Interviewer: The target is the mannitol repressor from Algoriphagus, with this sequence: MGDKVDPLLELAVWGNLDRFSDYSLILLNGHVFLEKIIEIALKRMGDPDPEKLSFYSKVIRLKHLLGQSPHSDSIIYSLTELNRLRNKLAHEFKYDAKNGEFHSWSEHIHLNFEGEKYTKFTQRTKIVHAFSFLAINILEASNQE

The starting antibody Fv, numbered sequentially along each chain, is: VH: EVQLQESGPSLVKPSQTLSLTCSVTGDSPTSNLLSWIRKFPGNKLEYMGYISNGGRREYHPSLKSRISITRDTSKNQYYLQLNSVTTEDTATYYCARDGGVYWGQGTSVTVSS VL: DIVLTQSPATLSVTPGDSVSLSCRASQSKNVEIHWYQQKSHESPRLLIKYTSIKVSGIPSRFSGSGSGTDFTLSINSVETEDFGMYFCQQDTLDDNTFGGGTKLEIK

The two are predicted to dock like this:
């Protein structure tokens, strides 16, 4: 089996998120899906049992396994920020997922990772594309180790 | 089985540089972080920093200006260098694999004139 | 820095007692606790990782629990070989720190 991202996995990531118009659902489901992507990456890199870890602990583990570069630092930053936004949504009574923070998160990803061919003109579709793009870059980074 | 052994001087004068070596054998394919941790008199532990297989280095903020962790992959040896030591750097120094899964025996270092 | 406060500083018990050692974090965000035992003249030994995951080969009498700011190492029916120092540790993206330790000693 090659180590490249499975095209069916990429389509499943995009398809699962593009169906939501509610930003809270995009954030919650995108977080769950990226958690699975991190688990796959950790397993490829030799971690025997990543499923037992919290999202944040998976990110720490990934950081330790990836080499130090601007690219890997951007992956770690983007995952950390996503987890922060998801936790705000889950625990803050007044948190609004349409706020500028979620958009800023997506803009960081578009600026720091190549390949914007799937970007649509709306704020929502930029956010959905950012999840797919981050997922692809996590999986590609796990193959270079 | 992973085994670690620290080596270096047991006595260093203030203002000098402390240099220690961690020799590692028996690594597995999943062995990654090499960390330096020290234990002060009074049983207080301090995480000094690590180097990963990818070359990532992170250091305790209080040590950042005077610490260096390096490696020689051909010898599977890791090095701690701590500049400008004071008596407050007197401690037992450990190297540890993968954040504490395996520890060396420790080496006692006294900083004294 | 995330400060980990361990209590009590010393815990005196008789073999056979069940005990709980406390580790309290100065903040609740993303903290997971690793627990170590250090017996006299030995290197630290990892017992529990990520709050509740027991390391392979560690006796069943050891367990970890907790969330938020409050974390506990439990030892059910202390044995004579269990006396020594116990340390908690956290490793966040910002910081890696140890608690001050709890000495478990014979009463």
């Amino acid at each position: 089996m090659g180590d490249k991202v499975d095209p069916l996995l990429e389509l499943a990531v995009w398809g699962n998120l593009d169906r939501f118009s509610d930003y809270s659902l995009i954030l919650l489901n995108g977080h769950v899906f990226l958690e699975k992507i991190i688990e796959i990456a950790l397993k490829r890199m030799g971690d025997p049992d990543p499923e037992k870890l919290s999202f944040y602990s998976k990110v720490i583990r990934l950081k330790h396994l990836l080499g130090q570069s601007p690219h890997s630092d951007s992956i770690i930053y983007s995952l950390t920020e996503l987890n922060r936004l998801r936790n705000k949504l889950a625990h803050e009574f007044k948190y609004d997922a349409k706020n500028g923070e979620f958009h800023s998160w997506s803009e960081h990803i578009h600026l720091n990772f190549e390949g914007e061919k799937y970007t649509k003109f709306t704020q929502r579709t930029k956010i959905v594309h950012a999840f797919s793009f981050l997922a692809i870059n996590i999986l590609e980074a796990s193959n270079q180790e | 089985e992973v085994q670690l052994q620290e080596s270096g001087p047991s006595l260093v004068k203030p203002s000098q540089t402390l240099s220690l070596t961690c020799s590692v054998t028996g690594d597995s394919p999943t062995s990654n972080l090499l960390s330096w941790i020290r234990k002060f008199p009074g049983n207080k532990l301090e995480y000094m920093g690590y180097i990963s297989n990818g070359g990532r280095r992170e250091y305790h903020p209080s040590l950042k200006s005077r610490i260096s962790i390096t490696r020689d992959t051909s010898k599977n040896q890791y090095y701690l260098q701590l500049n400008s030591v004071t008596t407050e750097d007197t401690a037992t120094y450990y190297c540890a694999r993968d954040g504490g899964v395996y520890w060396g025996q420790g080496t006692s270092v006294t900083v004294s004139s | 820095d995330i400060v980990l406060t361990q209590s009590p500083a010393t815990l005196s018990v008789t073999p056979g007692d069940s005990v709980s050692l406390s580790c309290r974090a100065s903040q609740s965000k993303n903290v997971e606790i690793h627990w170590y035992q250090q017996k006299s003249h030995e290197s630290p030994r990892l017992l529990i990782k990520y709050t509740s995951i027991k390391v392979s080969g560690i006796p069943s009498r050891f367990s970890g629990s907790g969330s938020g700011t409050d974390f506990t190492l439990s030892i059910n029916s202390v044995e004579t070989e269990d006396f020594g120092m116990y340390f908690c540790q956290q490793d966040t993206l910002d910081d890696n720190t140890f608690g001050g330790g709890t000495k478990l000693e014979i009463k």

Designer: The structures and binding effects, however plausible, are all computed rather than measured.

Interviewer: What happens with heavy p.Arg56Asn in CDR-H2 and light p.Leu93Tyr in CDR-L3?

Designer: The calculation strongly disfavors the pair. At the start, heavy Arg56 forms a salt bridge with target Asp73 and hydrogen-bonds to target Ser72 and the backbone of Lys63 and Gly67. Light Leu93 nestles among target Tyr56, Ile60, Lys63, Ile76 and Thr80. Asparagine lacks arginine's reach and charge, and tyrosine may crowd the leucine's site, but the variant cannot be placed reliably, and either could be responsible.

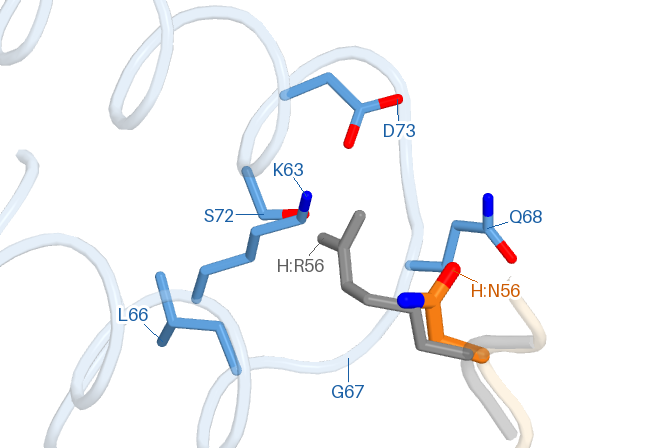
Heavy p.Arg56Asn, overlaid on the earlier pose, with the old side chain gray, the new one orange and target residues including Lys63, Ser72 and Asp73 blue. Only one of the repeated predictions is pictured each time, with dashes for its possible hydrogen bonds; the text goes by what most predictions agree on, which may be fewer bonds.

Interviewer: And light p.Thr92Ser alone, in CDR-L3?

Designer: Predicted binding is reduced relative to the start. Light Thr92 only grazes target Tyr56 and Ile60, yet with serine the binding mode becomes uncertain. Threonine's extra methyl group may help shape the loop.

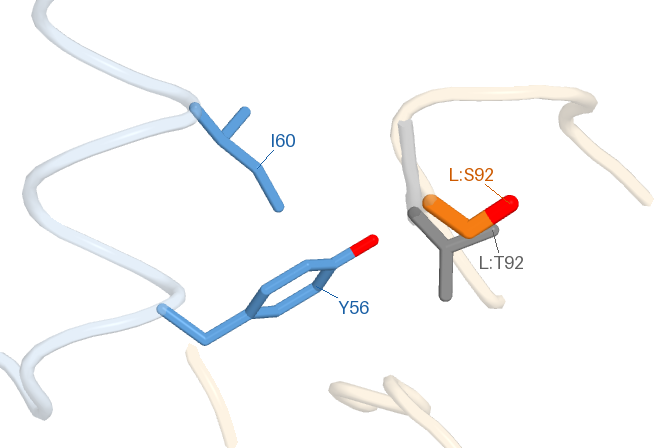
Light p.Thr92Ser beside target Tyr56 and Ile60.

Interviewer: How about heavy p.Ser52Pro in CDR-H2 with light p.Asp91Ala in CDR-L3?

Designer: That variant comes out far behind in the prediction. Both original residues lightly touch target His64, and light Asp91 also brushes target Ile60. There is no dependable model of the new contacts. Proline could distort its loop, and alanine removes a polar group, but their effects cannot be separated.

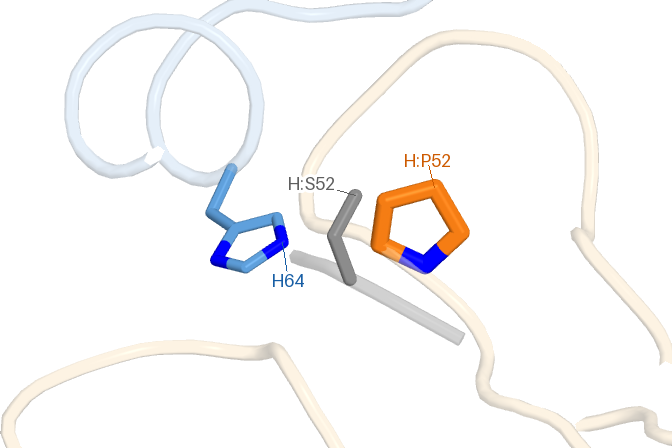
Heavy p.Ser52Pro, overlaid on the earlier pose, near target His64.

Interviewer: What does light p.Asp94Trp do in CDR-L3?

Designer: It is expected to reduce affinity sharply. Light Asp94 has no lasting contact with the target, so lost contacts do not explain this. The variant's placement is uncertain; perhaps a bulky ring replacing a small acid disturbs the loop that presents light Leu93.

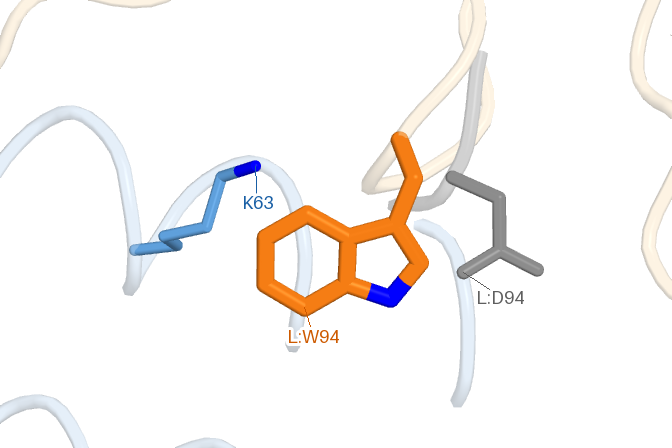
Light p.Asp94Trp with target Lys63.

Interviewer: Suppose we combine light p.Glu32Tyr in CDR-L1 with light p.Thr92Tyr.

Designer: Together they are predicted to be highly deleterious. Light Glu32 skims target Ser54 and Ser57, while light Thr92 skims target Tyr56 and Ile60. With the tyrosines, no convincing arrangement emerges, possibly because there is too little room for rings against this helix.

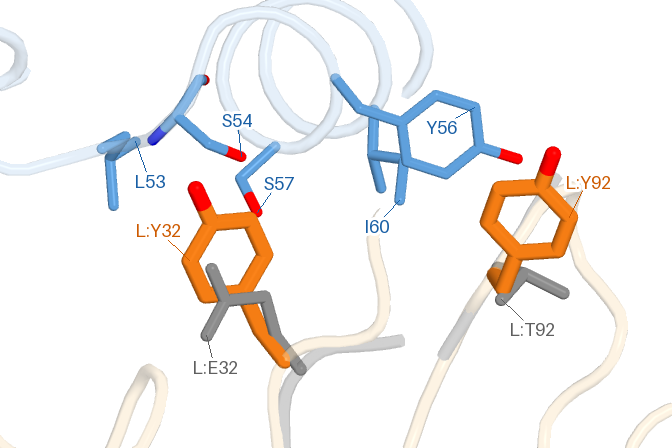
Light p.Glu32Tyr and p.Thr92Tyr, overlaid on the earlier pose, near target Ser54, Tyr56, Ser57 and Ile60.

Interviewer: What of heavy p.Ser52Glu with heavy p.Gly54Ser, both in CDR-H2?

Designer: Predicted binding is greatly reduced, so the start remains the running best. Heavy Ser52 sits at the edge of target His64, and heavy Gly54 just reaches target Gly67 and Gln68. The replacements cannot be positioned with confidence. Glutamate might face backbone carbonyls unfavorably, or the loop might need glycine's flexibility.

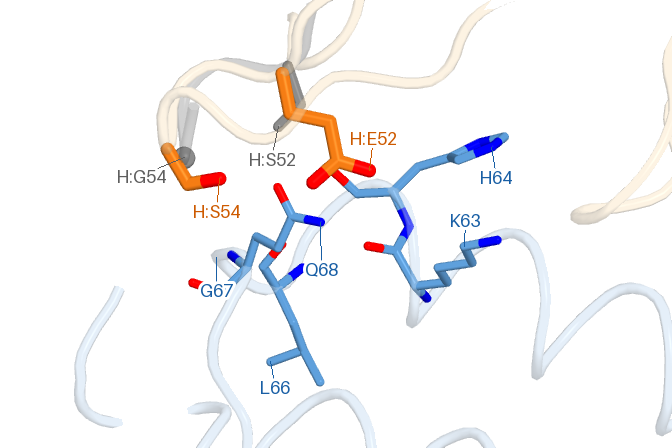
Heavy p.Ser52Glu and p.Gly54Ser, overlaid on the earlier pose, near target His64, Gly67 and Gln68.

Interviewer: And heavy p.Ser52Asn by itself?

Designer: It is favored by the calculation and becomes the running best. Where serine hardly reached target His64, asparagine hydrogen-bonds to the backbone of target His64 and Leu66. Heavy Arg56 also gains a bond to the target Leu66 backbone and closer contact with target Gly67, although heavy Asn32 loses its bond to target His64. A target helix ends here, and its free carbonyls plausibly suit an amide, which reaches farther than serine and offers donors that glutamate and proline lack.

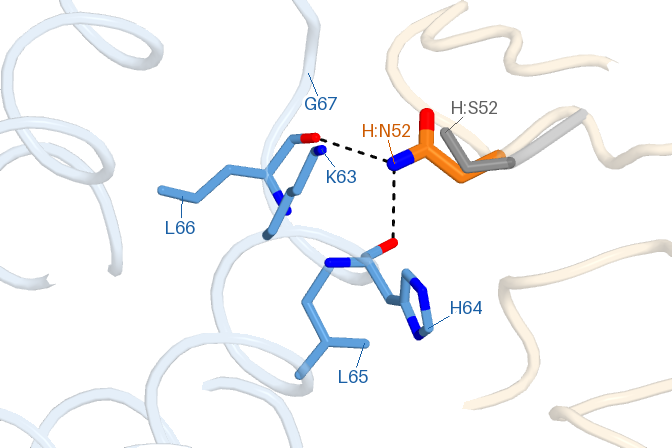
Heavy p.Ser52Asn beside target Lys63 through Gly67.

Interviewer: On that background, how do heavy p.Asn32Ser in CDR-H1 and light p.Leu93Phe fare?

Designer: They come out behind in the prediction and are dropped. Heavy Asn32 rested against target Leu65, whereas serine bonds to the target His64 backbone. Phenylalanine keeps the leucine's neighbors, adds target Val59 and Ile76, and switches its own backbone hydrogen bond from target Tyr56 to Lys63. These contacts do not explain the decline: touching more residues need not mean fitting better.

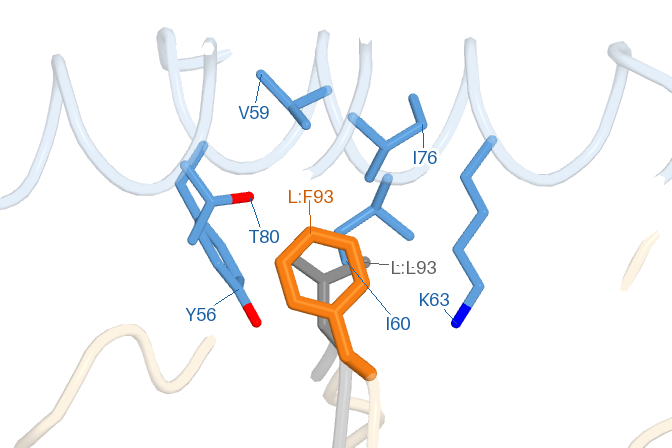
Light p.Leu93Phe among target Tyr56, Val59, Ile60, Lys63, Ile76 and Thr80.

Interviewer: What about heavy p.Val101Asp in CDR-H3 with light p.Val31Asp in CDR-L1?

Designer: Predicted binding is improved, and both mutations join the running best. Neither valine engaged the target steadily, nor does heavy Asp101. Light Asp31, however, hydrogen-bonds to target Ser54, including its backbone, and Ser57. Nearby, light Glu32 now meets target Tyr56, light Tyr50 meets target Arg61, and light Leu93 meets target Val59. A carboxylate suits the hydroxyls and exposed amides at the start of a helix, so light Asp31 offers a plausible explanation, though no variant isolates it.

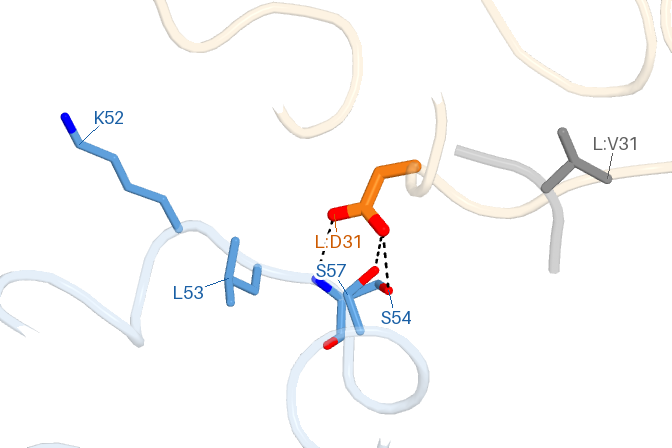
Light p.Val31Asp near target Ser54 and Ser57, with the old binder overlaid on the new pose.

Interviewer: How does heavy p.Tyr50Ser in CDR-H2 do alongside light p.Thr92Leu?

Designer: The combination is heavily disfavored by the calculation and is not kept. Heavy Tyr50 lies against target His64, and light Thr92 is at the fringe of target Tyr56 and Ile60. The variant has no trustworthy binding mode. Serine presumably gives up the ring's packing, while leucine may fit poorly in the threonine's place.

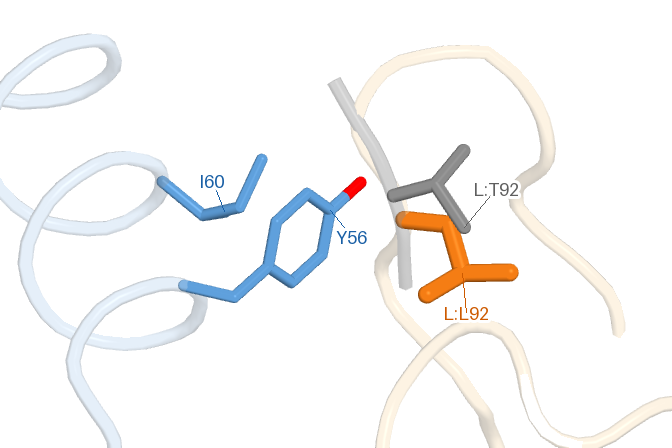
Light p.Thr92Leu beside target Tyr56 and Ile60.

Interviewer: Within CDR-L1, what follows from light p.Lys29Leu and p.Glu32Asp?

Designer: They are expected to reduce affinity substantially, so the running best stands. Neither residue at light position 29 holds a target contact. Light Glu32 leaned on target Tyr56, but the shorter aspartate only grazes target Tyr56, Ser57 and Ile60, and light Leu93 loses target Val59. Such modest changes hardly account for so large a drop.

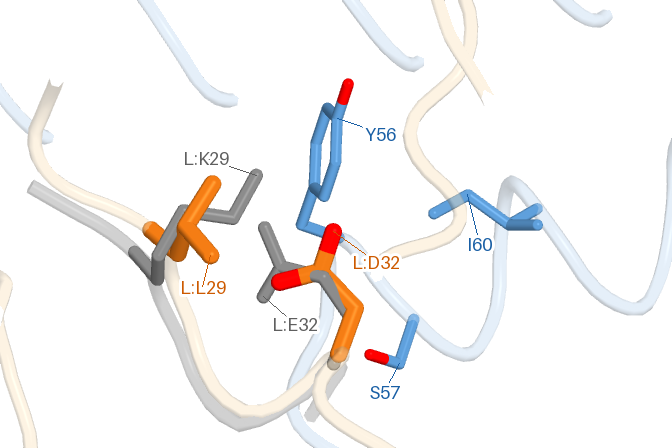
Light p.Glu32Asp and p.Lys29Leu with target Tyr56, Ser57 and Ile60.

Interviewer: And light p.Glu32Ala with light p.Asp91Glu?

Designer: This variant comes out ahead in the prediction and is the new running best. Light Asp91 scarcely reached target Ile60 and His64; glutamate lies against the former and hydrogen-bonds to the latter. Light Ala32 gives up target Tyr56 and just brushes Ser57 and Ile60. Heavy Asn32 trades contact with target Leu65 for a bond to the His64 backbone, the backbone of heavy Arg57 bonds to target Gln68, and light Asp31 sits less snugly on target Ser54. Glutamate's extra reach may help, and alanine may ease crowding among nearby acids, but the credit belongs to the pair.

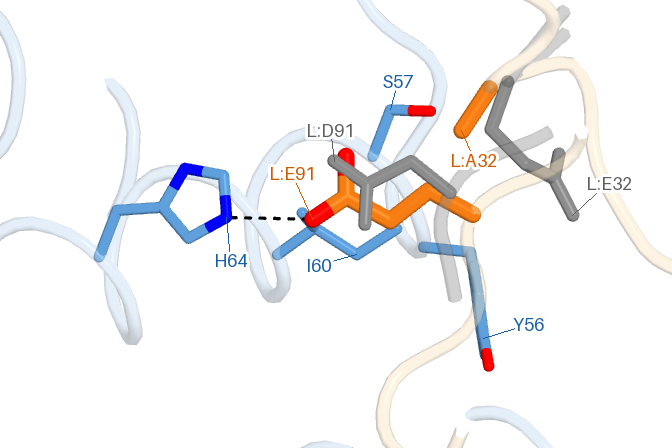
Light p.Asp91Glu and p.Glu32Ala with target Tyr56, Ser57, Ile60 and His64.

Interviewer: What is the effect of heavy p.Arg57Thr in CDR-H2 with heavy p.Gly99Val in CDR-H3?

Designer: It is predicted to be deleterious, and neither is retained. Threonine loses the arginine's backbone bond to target Gln68, while valine makes glancing contact with target His64, where glycine had nothing steady. Heavy Asn32 also slips from its bond with target His64 back to contact with Leu65. The lost hydrogen bonds may outweigh the added packing.

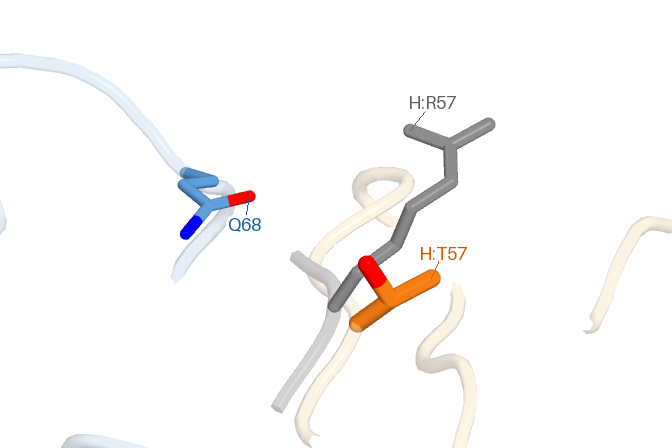
Heavy p.Arg57Thr beside target Gln68.

Interviewer: How about heavy p.Asn53Arg in CDR-H2 with light p.Lys29Val?

Designer: Predicted binding is essentially unchanged, so the running best stays. Heavy position 53 has no steady target contact either way, and light Val29 loses the lysine's faint touch on target Tyr56. Packing gained by light Asp31 with target Ser54, and light Thr92 with target Tyr56, may offset the lost bond between heavy Arg57 and target Gln68.

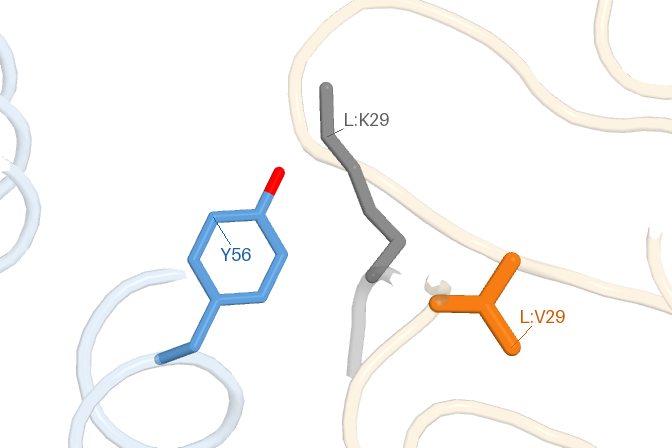
Light p.Lys29Val with target Tyr56.

Interviewer: And light p.Tyr50Val in CDR-L2 with light p.Leu93Asp?

Designer: That variant falls far behind in the prediction. Light Tyr50 spans target Leu53, Ser57 and Arg61, and light Leu93 fits among target Tyr56, Val59, Ile60, Lys63 and Thr80. The new contacts are unresolved, but valine probably covers less surface, and aspartate would bring charge into a largely nonpolar site.

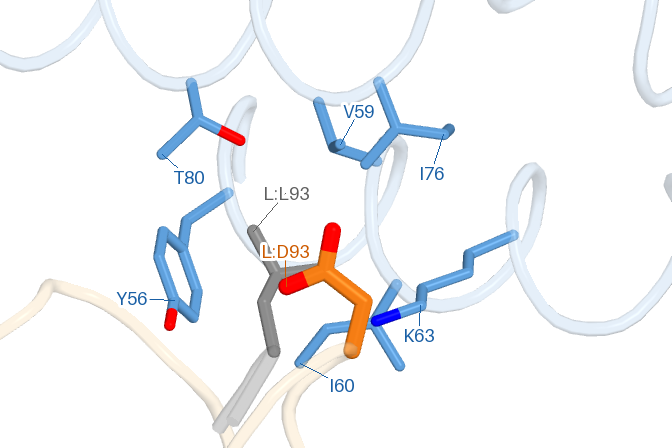
Light p.Leu93Asp, overlaid on the earlier pose, among target Tyr56, Val59, Ile60, Lys63, Ile76 and Thr80.

Interviewer: Which design is best overall?

Designer: The one carrying heavy p.Ser52Asn and p.Val101Asp with light p.Val31Asp, p.Glu32Ala and p.Asp91Glu. It comes out far ahead of the start in the prediction, with a confidently modelled interface. Its sequence is: VH: EVQLQESGPSLVKPSQTLSLTCSVTGDSPTSNLLSWIRKFPGNKLEYMGYINNGGRREYHPSLKSRISITRDTSKNQYYLQLNSVTTEDTATYYCARDGGDYWGQGTSVTVSS VL: DIVLTQSPATLSVTPGDSVSLSCRASQSKNDAIHWYQQKSHESPRLLIKYTSIKVSGIPSRFSGSGSGTDFTLSINSVETEDFGMYFCQQETLDDNTFGGGTKLEIK

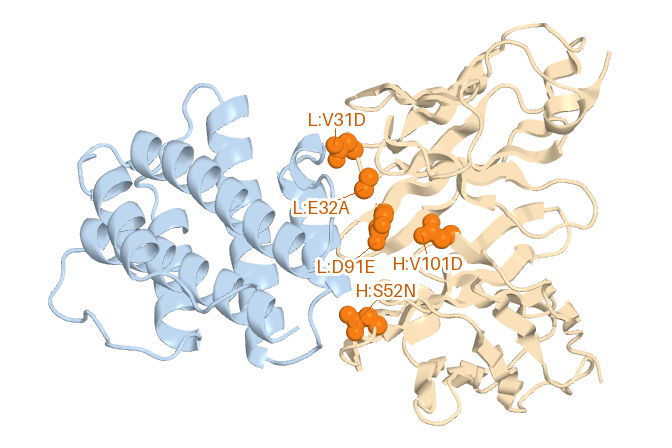
The whole final complex, with the target pale blue, the binder pale orange and side chains that differ from the start as orange spheres.

Interviewer: So what does this target want from a binder?

Designer: The predictions favor polar partners at both ends of one target helix, with packing between them. At one end, an acid, light Asp31, meets target Ser54 and Ser57. At the other, the donors heavy Asn32, Asn52 and Arg56 engage the target backbone around His64, while heavy Arg56 and Glu58 pair with target Asp73 and Lys63, respectively. Between them, the favored design has nonpolar light Leu93 by target Tyr56 and Ile60, tyrosine at position 50 of both chains, and the longer acid light Glu91 reaching target His64, accompanied by small light Ala32. Among the gains, only heavy Asn52 is isolated.

The predictions argue against serine at light 92 and tryptophan at light 94. Less certainly, since these mutations come in pairs, they discourage shrinking heavy Arg56 or either Tyr50, proline or glutamate at heavy 52, bulk at light 92, and an aromatic or acidic replacement for light Leu93.